Biochemist: The target is a DUF5655 domain-containing protein from Nitrososphaerota, possibly just one domain of it: MKDNNFGFLPSSSSSSGGRPFEAHLAGLQEPAKSIMADLRKFALSLGPSMIEEARPHRVVYAKTLTFRTFLDVEPAIDHLVIEIRAGGRQTPPARIIVKTQEDAERAKKAIAEAYEKIR

The starting binder is a nanobody: EVQLLESGGGEVQPGGSLRLSCAASGFTIDLSYMSWYRQAPGKQREWVSTILISGRTHYAESVKGRFTISRDNAKNTLYLQMSSLRAEDTAVYYCAKISRYSDDLFRSPAAVAYWGQGTLVTVKP

Predicted complex (target, then binder):
Amino acid sequence: MKDNNFGFLPSSSSSSGGRPFEAHLAGLQEPAKSIMADLRKFALSLGPSMIEEARPHRVVYAKTLTFRTFLDVEPAIDHLVIEIRAGGRQTPPARIIVKTQEDAERAKKAIAEAYEKIR
Amino acid sequence: EVQLLESGGGEVQPGGSLRLSCAASGFTIDLSYMSWYRQAPGKQREWVSTILISGRTHYAESVKGRFTISRDNAKNTLYLQMSSLRAEDTAVYYCAKISRYSDDLFRSPAAVAYWGQGTLVTVKP
């Protein structure tokens, strides 16, 4: 269970920007904290019209044009659980546990491929 | 520090072939959108080809079927294989790292974050 500073941050489970990204870092240990920041930088670098929505328990990334989500990042104290969606709604997302920088590098390639595939 | 070092340019007869190389450092080439551009004397720099992180490739119409973009991830190197060269292919060729990918923007030089110094290709008359 993620139990950190979440209770005293602004929260909006239904709107973008309701909870700042930095709040998701607060409960993480290294290297997961640095990895989450690195994945954010990578995801935002993929294209000009990226939507980042920091939800209560995860951060979600989507293309503005299609409003298609392709990446969910859920922090868990010493690792990240990410879901990567490249297919249609009937295709289950790929679920990846990211604990190390090596895990993160592999995840980056899958993330970019999903971004490139979604319309 | 990002560096892009092109090589492989030179003189070639019409119909000949050359392979350009771009050794990259400071970043991982297969996690980046990479392109080739060229600039002929007295002309604006123009897009030639792009390879996406997925490996998908795009080409300018003027080179389609004659040029092939590729990369060797182990050597962190981008390539442009040029075949059936023509006089109008004479130009300085530039390796480029794209800052962001969008289907409607990636061909613009404004999309480029880093340029190499260029390598001259001369197709003899």

With each chain numbered sequentially, where do they meet?

Structural biologist: Mostly along the target's helices. Binder L31 and I53 cover target F42, while binder Y33, L52, I53 and S54 gather around target E116. Binder D30 pairs with target K109, and CDR3 lies against target L46, G47, P48 and Y115. These structures and every effect on binding come from a computational model's assessment of the interface, not from measurement.

Biochemist: What does S102D in CDR3 do?

Structural biologist: It scores above the starting design and becomes the template, the design that further changes build on. Aspartate rests against target P48 just as serine does, but binder R100 gains a hydrogen bond to the backbone of target G47. The benefit may come from how the loop settles.

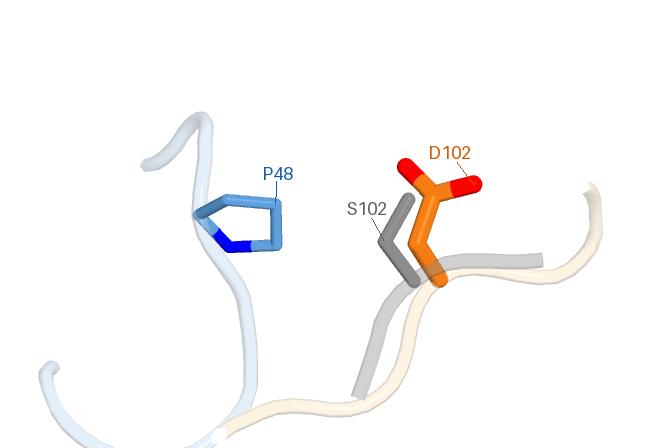
S102D beside target P48, with the old side chain gray, the new one orange and the target blue. Here and below, any dashes link polar atoms that lie close in one sampled model; some don't hold up in repeat predictions, and the text doesn't count them.

Biochemist: And R100P, in the same loop?

Structural biologist: That variant scores below the template. Proline still touches target G47 but loses the hydrogen bond to it and the contact with P48. Binder D30 and Y101 also lose packing against target K109 and E116, respectively.

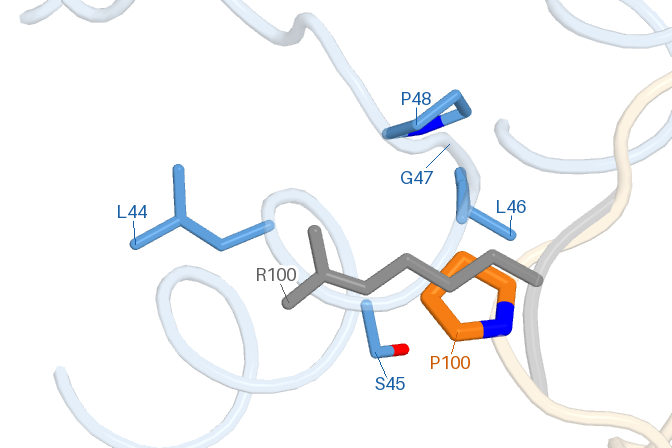
R100P with target L46, G47 and P48.

Biochemist: How does S54K in CDR2 fare?

Structural biologist: It scores far below the template. Serine lies against target E113 and hydrogen-bonds to E116, whereas the lysine variant cannot be placed reliably. A positive charge looks suited to two glutamates, but the long side chain may not fit.

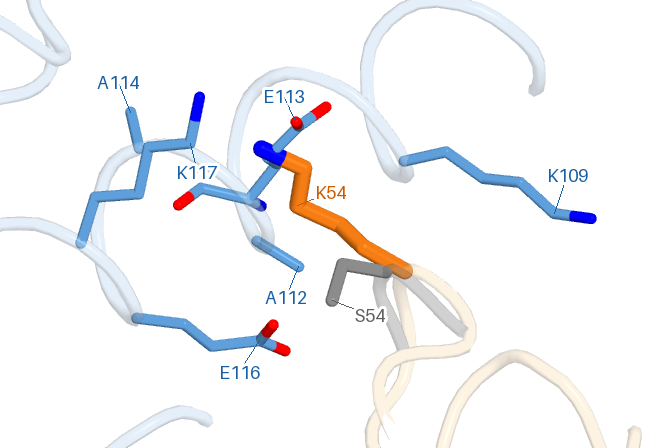
S54K overlaid on the earlier pose, near target E113 and E116.

Biochemist: What about I98L and D103E together in CDR3?

Structural biologist: The pair scores above the template, and both are carried forward. Neither residue at 98 touches the target consistently, nor does D103, but E103 forms a salt bridge with target R119. Glutamate's extra carbon plausibly supplies the reach, though neither change can take sole credit.

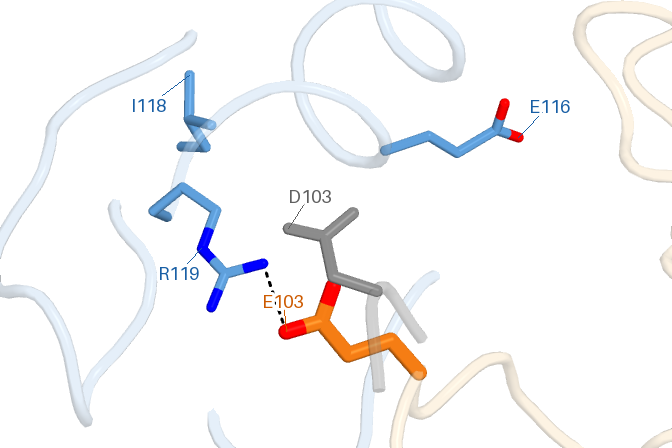
D103E with target E116, I118 and R119.

Biochemist: What does R100P do on this template?

Structural biologist: Again it scores below. This time proline keeps the packing against both target G47 and P48, so the contacts don't explain the drop. Its constrained backbone may suit the loop poorly.

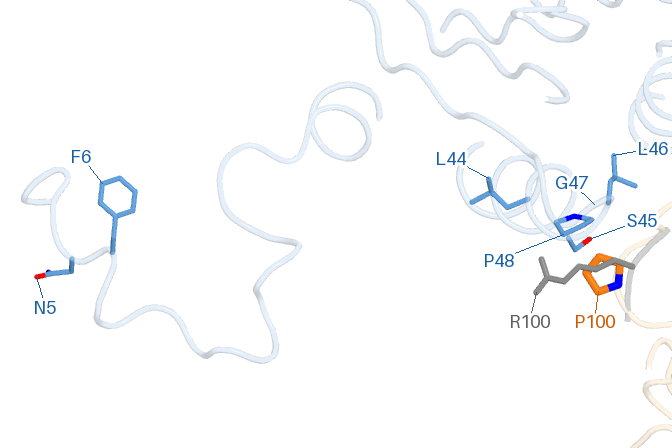
R100P alongside target residues L44 through P48.

Biochemist: What happens with L31Y in CDR1?

Structural biologist: The variant scores below the template. Leucine touches target F42, K108 and K109. Tyrosine keeps the lysines but trades F42 for packing and a hydrogen bond with target E105, while binder D30 and I53 gain backbone hydrogen bonds to K109. Those polar additions apparently don't replace leucine's hydrophobic fit.

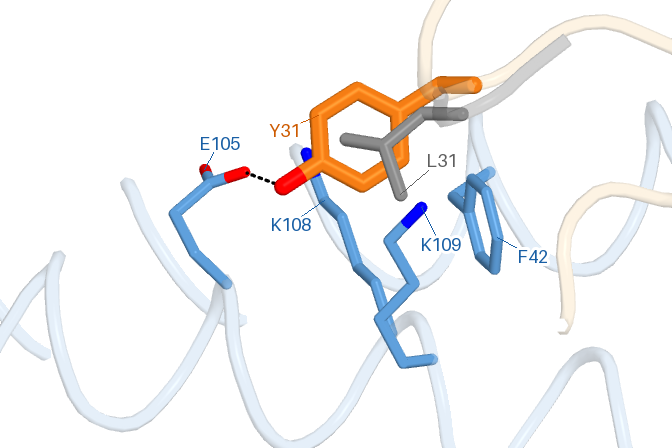
L31Y among target F42, E105, K108 and K109.

Biochemist: And Y33P, also in CDR1?

Structural biologist: It scores far below the template. Tyrosine lies against target L46 and E116 and hydrogen-bonds to the latter. With proline, no dependable binding arrangement emerges, perhaps because both the ring and its hydroxyl are gone.

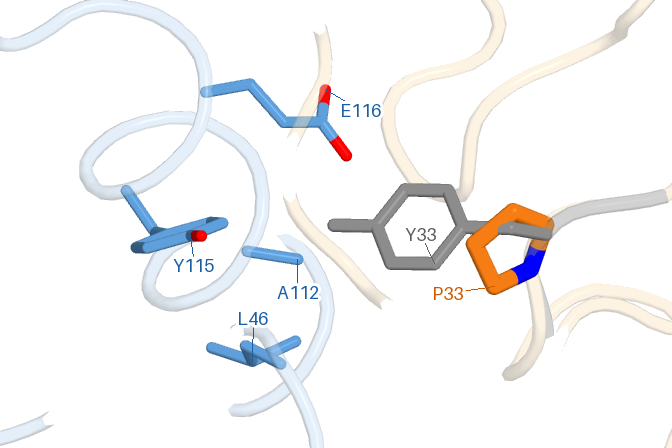
Y33P superimposed on the earlier pose, with target L46, Y115 and E116.

Biochemist: Suppose Y33E is combined with S54Q?

Structural biologist: Together they score far below the template. Both original residues hydrogen-bond to target E116, and the variant's placement is uncertain. Glutamate could repel E116 and glutamine could crowd it, but their effects can't be separated.

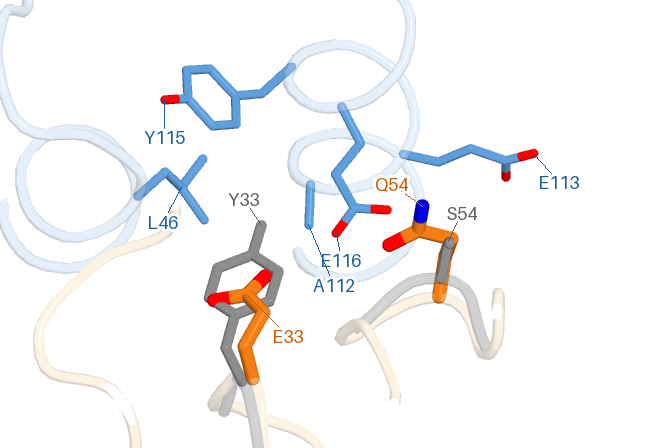
Y33E and S54Q laid onto the earlier pose, near target L46, E113 and E116.

Biochemist: How about D102Y in CDR3?

Structural biologist: This one scores far below the template. Tyrosine touches target P48 as aspartate does, and binder E103 even gains a salt bridge with target K63. The contacts leave the loss unexplained.

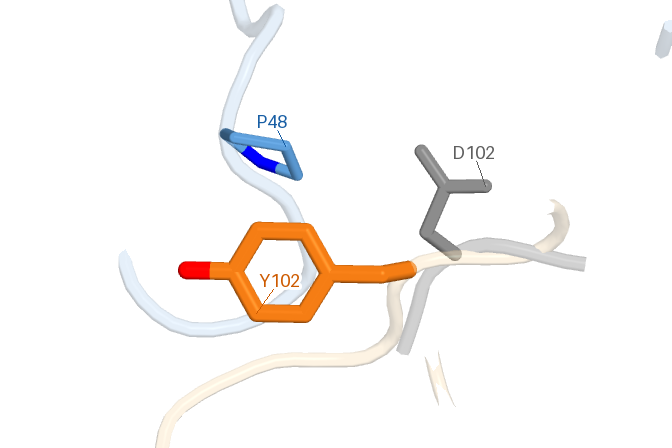
D102Y next to target P48.

Biochemist: What comes of S54H in CDR2 with S99T in CDR3?

Structural biologist: The combination scores far below the template and has no trustworthy pose. Binder S99 only grazes target S45, while S54 hydrogen-bonds to target E116. A bulky ring at 54 is a reasonable suspect given the lysine result, although threonine may contribute.

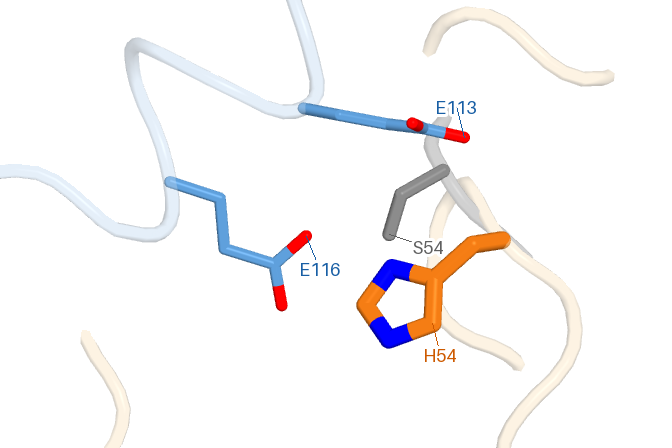
S54H with target E113 and E116.

Biochemist: Where does R100H land?

Structural biologist: It scores above the template and is kept, joining I98L, S102D and D103E. Histidine sits against target G47 and P48, as arginine does, so no new contact accounts for the gain. A compact, mostly neutral ring may suit this glycine-proline loop without imposing proline's backbone constraint on the binder.

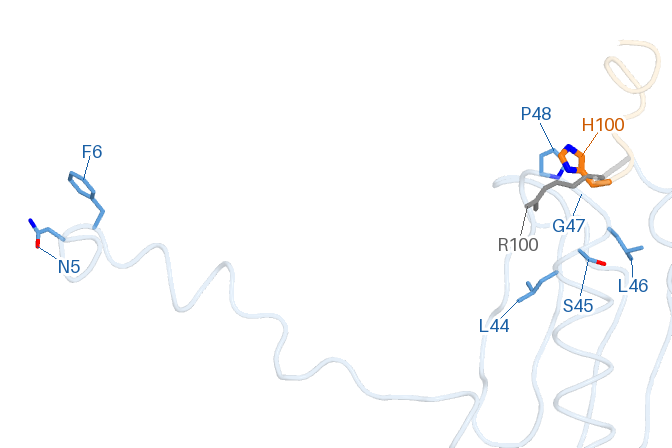
R100H near target N5, F6, G47 and P48.

Biochemist: And L52Y in CDR2?

Structural biologist: That scores far below the new template. Leucine leans against target E116, and with tyrosine the nanobody finds no convincing position. The larger ring may disrupt the hydrogen bonds surrounding that glutamate.

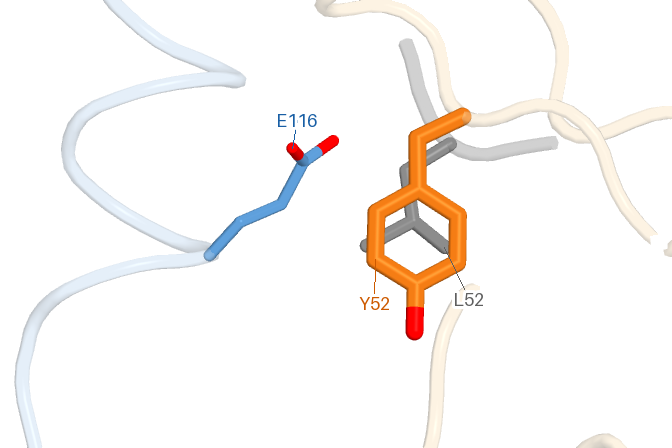
L52Y beside target E116.

Biochemist: What about Y33F together with L52V?

Structural biologist: They score far below the template, with no reliable complex to inspect. Phenylalanine lacks the hydroxyl that tyrosine can offer target E116, and valine has less reach toward it than leucine. Either loss, or both, could be responsible.

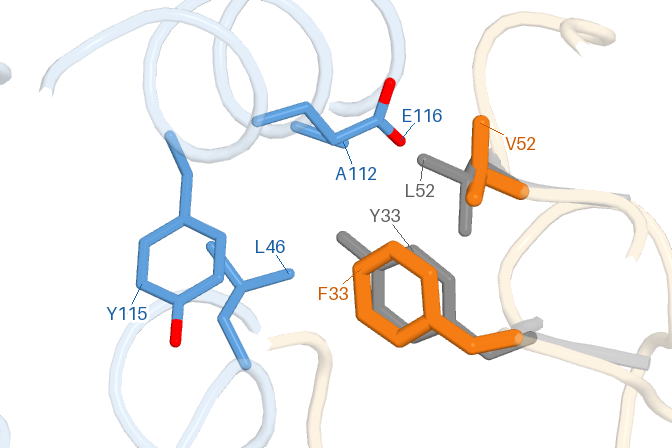
Y33F and L52V with target L46, Y115 and E116.

Biochemist: How does L31Y do with binder H100 present?

Structural biologist: Here it scores far below the template. Tyrosine again hydrogen-bonds to target E105, and the extra backbone bonds to target K109 return, but this time it also keeps target F42. Losing that contact therefore cannot explain both results. Leucine's size and shape may simply fit better.

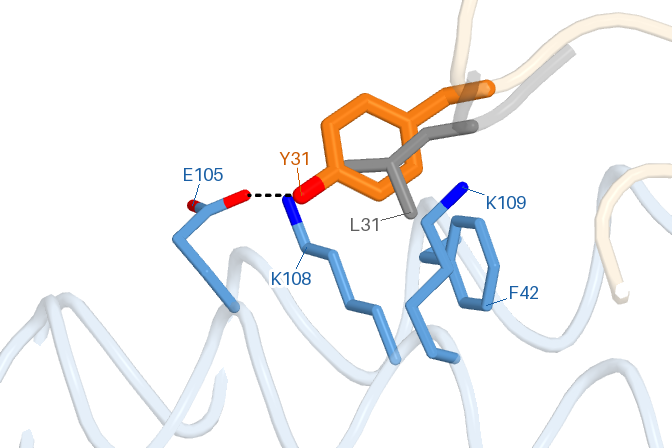
L31Y with target F42, E105, K108 and K109.

Biochemist: What do S99L and E103D do in CDR3?

Structural biologist: The variant scores about level with the template, so neither is adopted. Leucine, like serine, only brushes target S45, while aspartate loses the packing and salt bridge with target R119. That suggests the bridge is dispensable, unless leucine compensates for it.

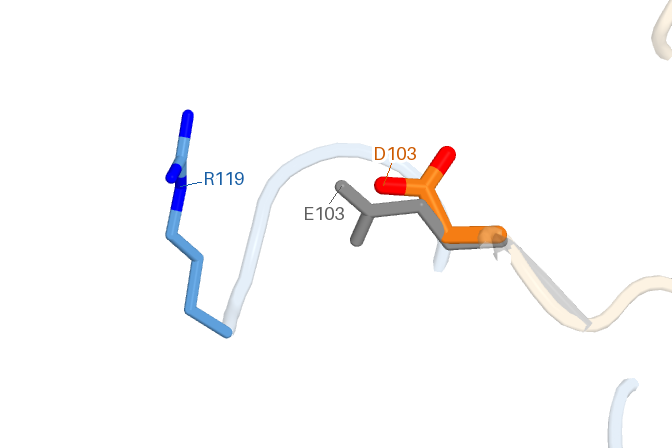
E103D and target R119.

Biochemist: And D30K in CDR1?

Structural biologist: Reversing that charge scores far below the template. Aspartate's salt bridge with target K109 gives way to one between lysine and target E105. Meanwhile binder H100, Y101 and E103 lose packing against target G47, Y115 and R119, respectively. The new pairing may shift the nanobody at CDR3's expense.

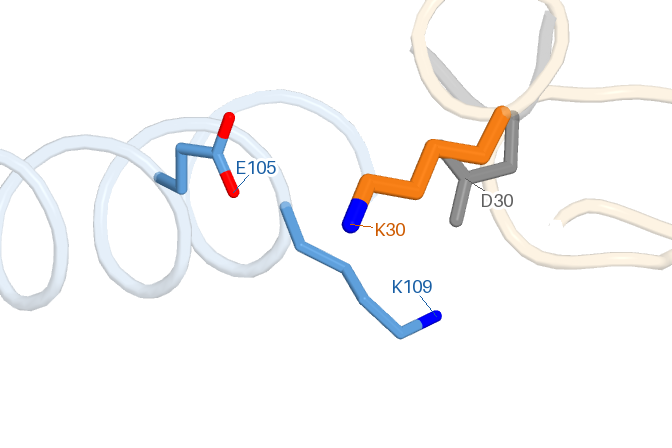
D30K with target E105 and K109.

Biochemist: How does Y33N fare?

Structural biologist: It scores far below the template, and its position on the target is unresolved. Asparagine can donate a hydrogen bond, but it is probably too short to reach target E116 and cover L46 as tyrosine does.

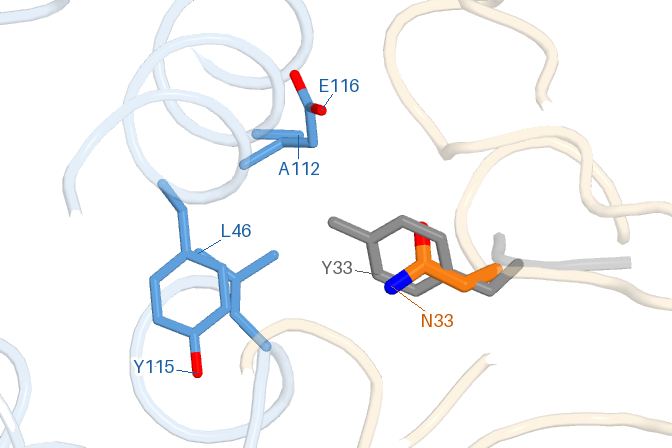
Y33N near target L46, A112, Y115 and E116.

Biochemist: Which design is best overall?

Structural biologist: The one carrying I98L, R100H, S102D and D103E, all in CDR3. It scores far above the start, with moderate confidence in its predicted interface. Its sequence is: EVQLLESGGGEVQPGGSLRLSCAASGFTIDLSYMSWYRQAPGKQREWVSTILISGRTHYAESVKGRFTISRDNAKNTLYLQMSSLRAEDTAVYYCAKLSHYDEDLFRSPAAVAYWGQGTLVTVKP

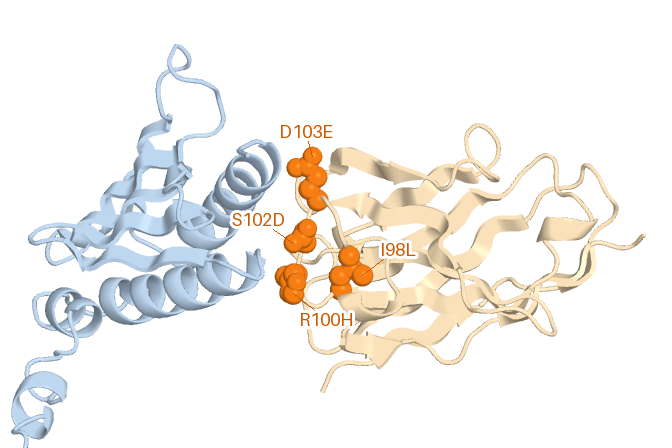
The final complex, with the target pale blue, the binder pale orange and side chains that differ from the start as orange spheres.

Biochemist: So what does this target want from a binder?

Structural biologist: The predictions favor a close fit around target E116, made by tyrosine at binder position 33, leucine at 52, the backbone of I53 and a small hydrogen-bonding serine at 54. They also favor aliphatic side chains at 31 and 53 over target F42, and a negative charge at 30 facing target K109.

In CDR3, they favor histidine at 100 against target G47 and P48, and aspartate at 102, with Y101 keeping its backbone hydrogen bonds to target L46 and Y115. Glutamate at 103 reaches target R119, though that bridge may be optional. The changes to avoid are proline at 100, tyrosine at 31, 52 or 102, lysine at 30, larger residues at 54 and replacements for Y33. An added hydrogen bond or salt bridge does not by itself mean better predicted binding.